Biochemist: How does a binder cover exposed hydrophobic side chains while accommodating the charged and polar ones around them? That is the problem at this largely helical site on small, acid-soluble spore protein I from Bacillales.

The target: MDLDLRKAVIHNVKEDTQDQLKDTIVDAIQRGEEKMLPGLGVLFEVIWNHADTQEQKMMLETLEQGLSQA

The starting 75-residue minibinder: SRYISVTIELDDEDGSSLALIMDVYETASELAELFKGSDLTIRVRDEDGNTYPVSEFYRVKGPRKVTLDVEIDDN

A model of the two together, with the target as the first chain:
């Protein structure tokens, strides 16, 4: 049995508004459950792949700052 | 063939469909491991009465509950 998680997550949220996407991300983080991490990973992959170089730099700067405070 | 049904329901009604998707993914994976050595056919049945193969679990949306209908074929 071969399940395509990337496809499933993308299709599930494809028609969502930005506010709904925010709620989805916040809910996934607040659950704190390991099962949600791959789904958040798919969403990050979409953001990264559709970001331009400047946007990617901003994401990396935010990540670096967050990791230094973890 | 043996037949079982597994119902997956979110604990709160304001939860996201992402959580339901991940529950389906995890449950289907666990069933595949539990019955390795058998042929499994898993179908998703949503609250609107739609059924589809578990490979299309990306269609889970809006409703907070789905049922996995599992056929276990040992041959």

Structural biologist: The binder's first helix lays L18, M22 and Y25 against target L3, L5, V9 and M36, while a loop brings F57 and Y58 to target A8. Every structure and binding change here is calculated from a model, and none is measured.

Biochemist: What do G15M and D23S do?

Structural biologist: Computed binding goes up, and this variant becomes the parent, the design that further substitutions build on. Helix position 23 trades a salt bridge with target K35 for a hydrogen bond, while loop residue M15 finds no lasting partner. Binder L18 and Y58 gain backbone hydrogen bonds to target N12 and H11, though other hydrogen bonds disappear. Neither substitution can be credited alone.

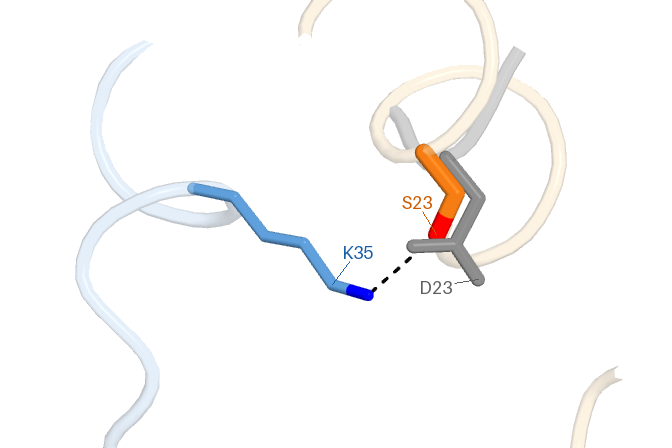
D23S beside target K35, with the old side chain gray, the new one orange and target residues blue. Dashes in these pictures mark polar contacts in a single prediction; some don't hold up in repeat predictions, and the text doesn't count them.

Biochemist: And L18G with K61F?

Structural biologist: Computed binding goes down sharply, and the complex cannot be modelled reliably. In the parent, L18 rests against target V9, T24 and M36, whereas loop residue K61 has no stable contact. Glycine removes that hydrophobic side chain and tends to weaken helices, making it the likelier cause.

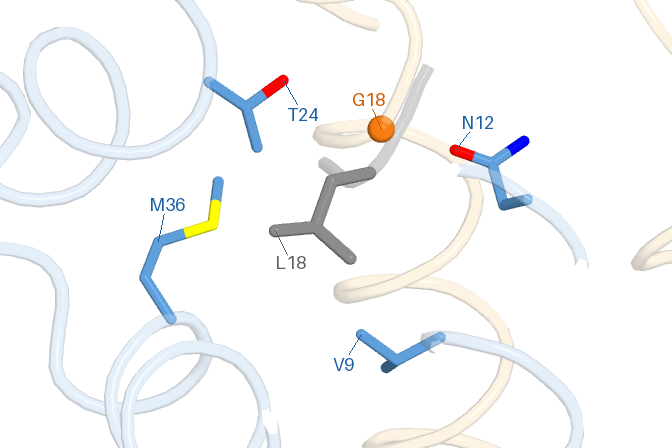
L18G with target V9, N12, T24 and M36.

Biochemist: What about D11E and A32M?

Structural biologist: Computed binding is essentially unchanged, so the parent stays. Methionine reaches from the helix to target M1 and L3, where alanine only grazes M1, but brings no evident net benefit. Neither acid at loop position 11 engages the target.

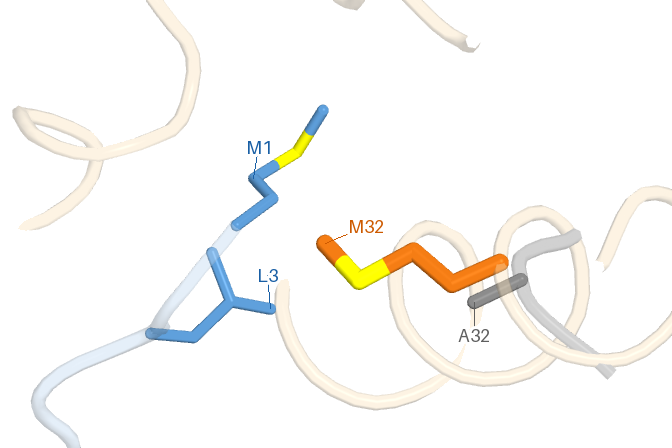
A32M with target M1 and L3.

Biochemist: How do S16M and F57L fare?

Structural biologist: Computed binding goes down. Loop residue M16 lies against target D23, T24 and D27, making more contact than serine. However, F57 spans target L3, D4, L5 and A8, and leucine keeps only L3. Losing the broad aromatic face may outweigh the gains.

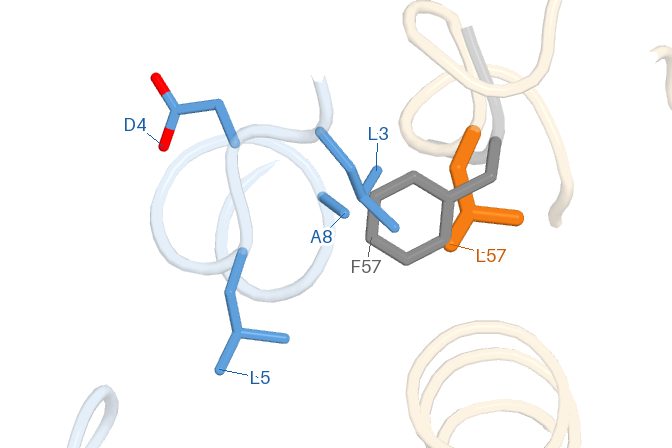
F57L with target L3, D4, L5 and A8.

Biochemist: What happens with D14E and Y58S?

Structural biologist: There is a large drop in computed binding. Y58 covers target K7, A8 and H11, while little serine merely brushes H11 and N12. Loop residue E14 reaches target R31 but exchanges one nearby target acid, D27, for another, E33. The missing ring probably matters, as may the lost hydrogen bonds from binder S17 and L18 to target N12.

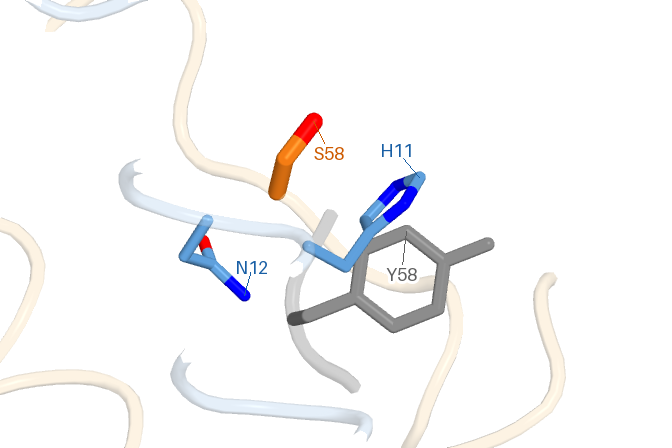
Y58S with target H11 and N12, the old binder superimposed on the new pose.

Biochemist: Suppose D14N, I21L, Y25I and P63A come together?

Structural biologist: Computed binding falls steeply. On the helix, L21 adds target V9 to its contacts with A8 and N12, but I25 keeps only target L3, losing tyrosine's contact with L5. Binder M22 also lets go of L5, so uncovering that leucine is a plausible cost. N14 removes a repulsion with target D27, and loop position 63 stays out of contact.

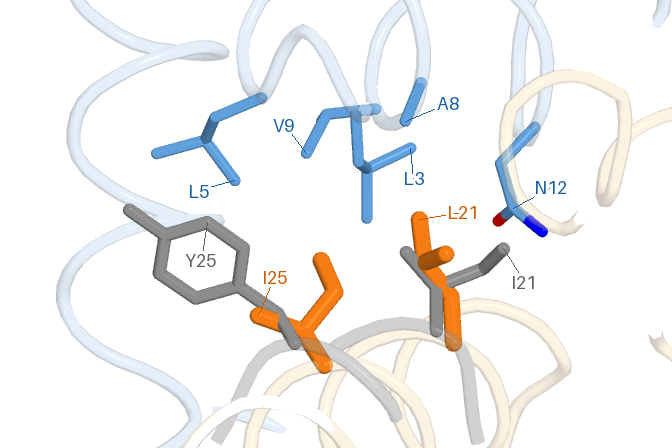
I21L and Y25I with target L3, L5, A8, V9 and N12.

Biochemist: And L10H, S17A, I42K and V54S?

Structural biologist: Computed binding goes far down, with no dependable placement of the binder. In the parent, strand residue I42 touches target M1, and loop residue V54 touches M1 and L3; lysine and serine suit that greasy patch poorly. Alanine also cannot make S17's hydrogen bond to target N12, while L10 only skims target R31. The blame could be shared.

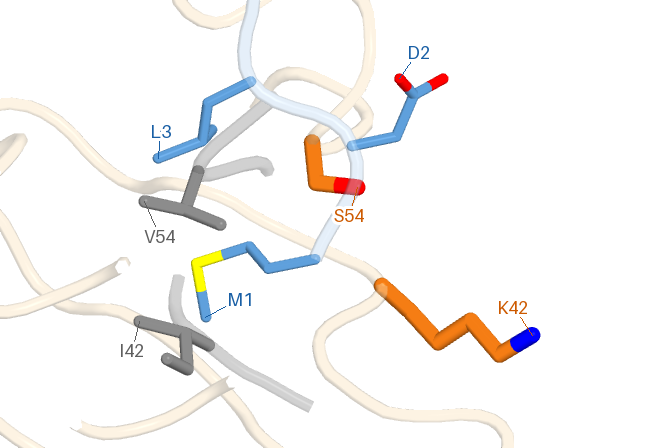
V54S and I42K with target M1, D2 and L3.

Biochemist: What comes of S55R and K61P?

Structural biologist: Computed binding drops heavily, and the binder's position becomes uncertain. The old contacts do not explain it: S55 scarcely meets target D2 and L3, and K61 has no regular partner. Proline might distort the loop.

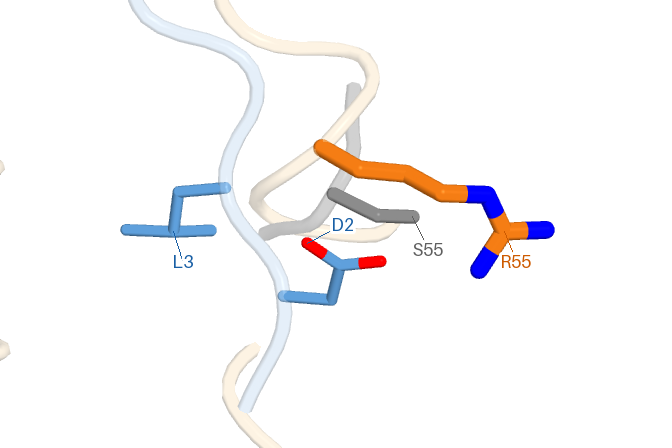
S55R with target D2 and L3, the variant superimposed on the parent's pose.

Biochemist: How about A19F and M22L in the helix?

Structural biologist: They take computed binding down a long way. F19 extends beyond alanine's contact with target M36 to D27, A28 and R31. But M22 reaches target L5, M36, P38 and G39, and leucine retains only M36. Flexible, unbranched methionine may fit better, or the bulky ring may displace the helix.

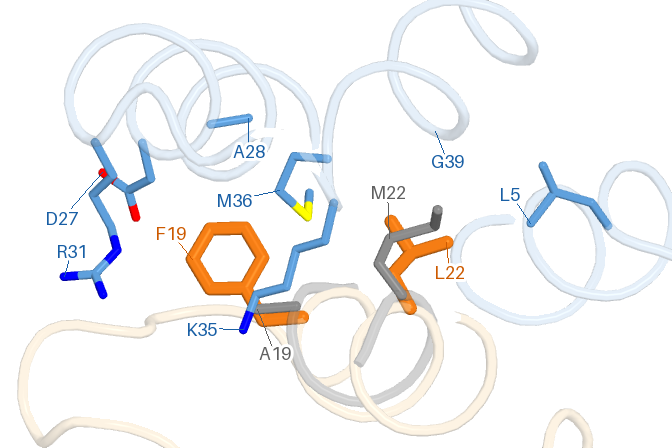
M22L and A19F with target L5, D27, A28, R31, K35, M36 and G39.

Biochemist: What do S17D and A28V give?

Structural biologist: Much lower computed binding. At helix position 17, aspartate loses serine's hydrogen bond to target N12, and binder L18's backbone bond to N12 goes too. V28 touches target M1 just as alanine does, but binder V54 loses target M1 and L3, perhaps through crowding by the added bulk.

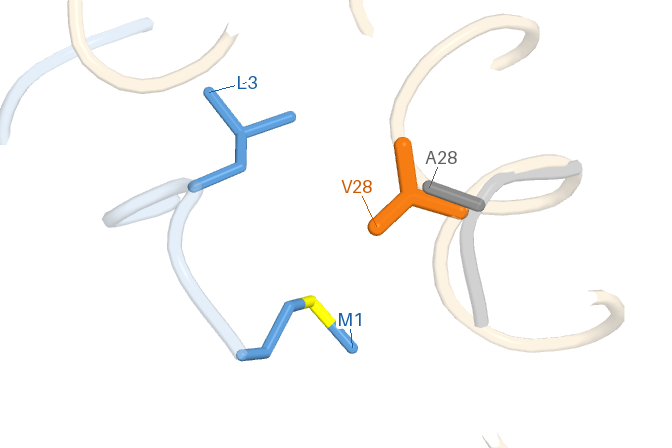
A28V with target M1 and L3.

Biochemist: And M22R with Y58W?

Structural biologist: Computed binding plunges, and no trustworthy arrangement emerges. Arginine would bring charge to the nonpolar surface M22 occupies around target L5, M36 and P38. Tryptophan, though aromatic, may be too large for tyrosine's place against target K7, A8 and H11.

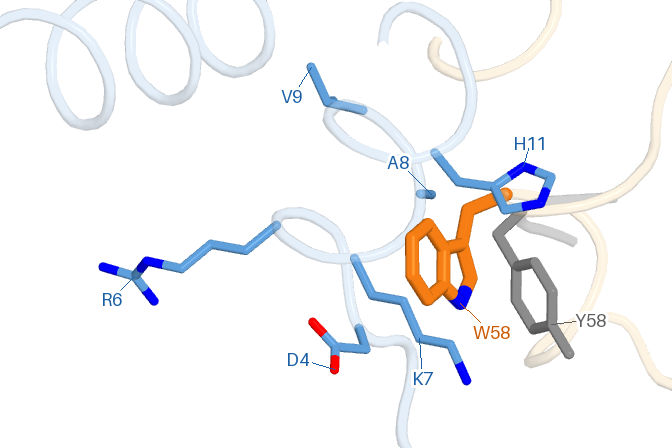
Y58W with target D4, R6, K7, A8, V9 and H11, the variant superimposed on the parent's pose.

Biochemist: What about Y58D and K61E?

Structural biologist: Computed binding goes down greatly, again without a reliable complex. Aspartate removes the ring lying along target K7, A8 and H11, and glutamate reverses the charge of an unengaged lysine. Negative charge on this loop seems no replacement for aromatic packing, even near target K7.

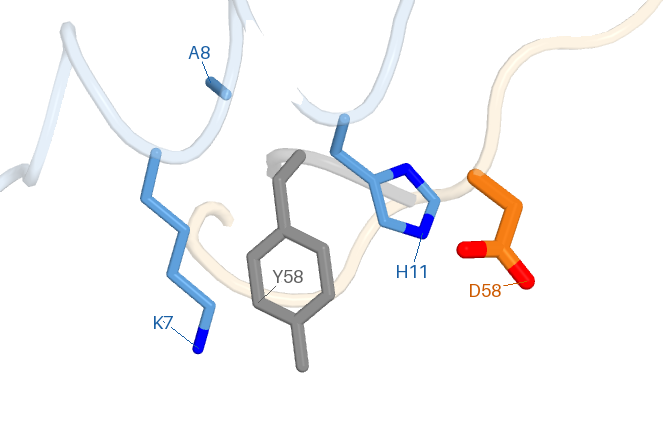
Y58D with target K7, A8 and H11, the variant superimposed on the parent's pose.

Biochemist: How does the variant with R2L, L10A, S17D and I21L do?

Structural biologist: Computed binding goes up, making this the new parent. L21 adds target V9, D17 gives up the hydrogen bond to target N12, and neither strand residue L2 nor loop residue A10 holds a contact. Binder D11 and D12 now form salt bridges with target R31, possibly because the smaller A10 lets their loop shift, although D11 also approaches target E33. S17D and I21L both appear in poorer variants too, so neither dictates the outcome alone.

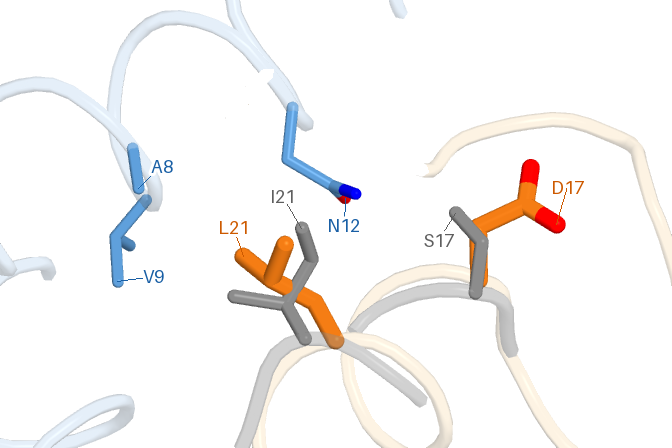
I21L and S17D with target A8, V9 and N12.

Biochemist: What follows from D12E and M15K?

Structural biologist: A steep fall in computed binding. Glutamate keeps the charge but loses D12's salt bridge to target R31, suggesting that geometry matters in this loop. M15 leans on R31 in this parent, whereas lysine, which arginine would repel, only grazes target D27. Binder S16 also loses its hydrogen bonds to D27, and a new bridge from binder D14 to R31 does not compensate.

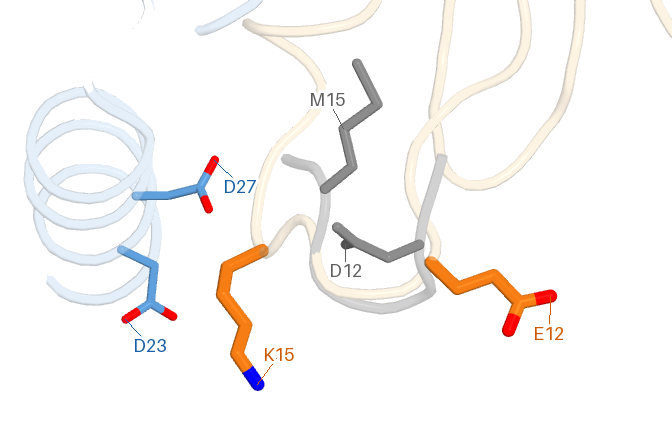
M15K and D12E with target D23 and D27, the old binder superimposed on the new pose.

Biochemist: What do D11E and A32M do on this parent?

Structural biologist: Computed binding goes up, and both are carried forward. M32 again covers target M1 and L3, while the longer E11 forms salt bridges with target K35 as well as R31, despite remaining near E33. The same pair is neutral in the earlier parent, where position 11 makes no steady contact, so the gain plausibly depends on this loop already being within reach.

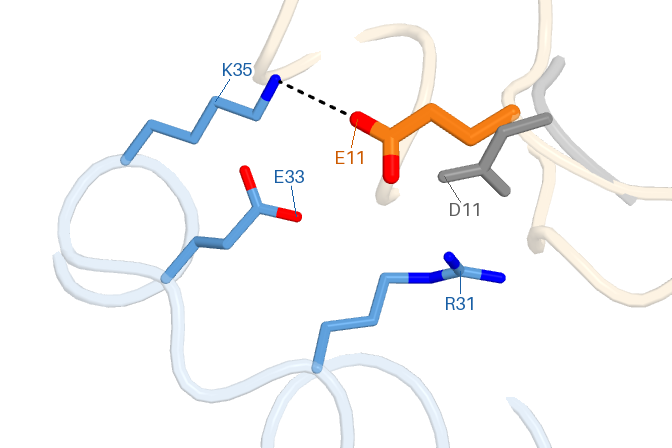
D11E with target R31, E33 and K35.

Biochemist: And V54L with S55E?

Structural biologist: Computed binding goes down substantially. L54 keeps valine's contacts with target M1 and L3, and E55 meets M1 where serine skims L3, which explains little. Farther away, binder M22 loses target P38 and G39, and binder F57 loses target L3, hinting that the larger loop residues shift the whole binder.

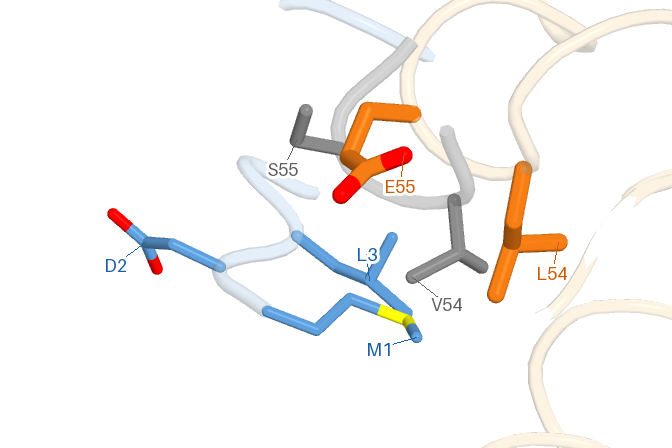
V54L and S55E with target M1, D2 and L3.

Biochemist: Which design comes out best overall?

Structural biologist: The one carrying R2L, L10A, D11E, G15M, S17D, I21L, D23S and A32M. Its computed binding is far above the starting design's, and its interface is confidently predicted.

Its sequence: SLYISVTIEAEDEDMSDLALLMSVYETASELMELFKGSDLTIRVRDEDGNTYPVSEFYRVKGPRKVTLDVEIDDN

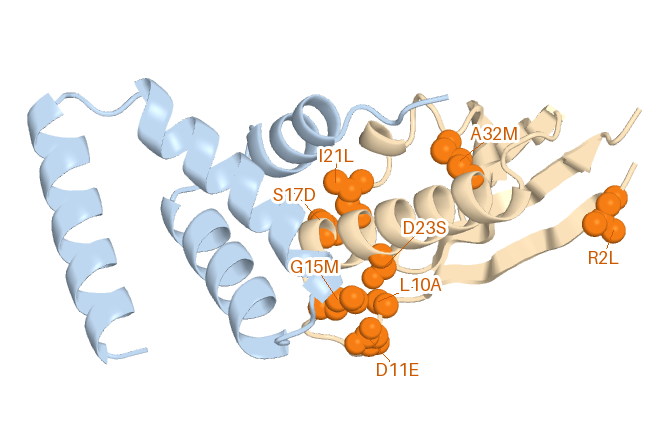
The whole final complex, with the target pale blue, the binder pale orange and side chains that differ from the start as orange spheres.

Biochemist: So what does this target want from a binder?

Structural biologist: The predictions favor a largely hydrophobic helix face: binder L18 and L21 against target V9 and N12, flexible M22 reaching target L5, M36 and P38, and Y25 over target L3 and L5. Alongside it, they favor the binder's F57 and Y58 rings around target A8, with nonpolar M32 and compact V54 covering target M1 and L3.

At the polar edge, they favor binder E11 and D12 pairing with target R31, E11 also reaching K35, and the small hydroxyl side chains of binder S16 and S23 hydrogen bonding to target D27 and K35, respectively.

Because the substitutions come in groups, these preferences are inferences. The predictions argue against shrinking binder L18 or the interface aromatics, putting charge on the hydrophobic patches, and enlarging binder positions 54 and 55. New contacts are also a poor guide to computed binding when they come at the expense of existing packing.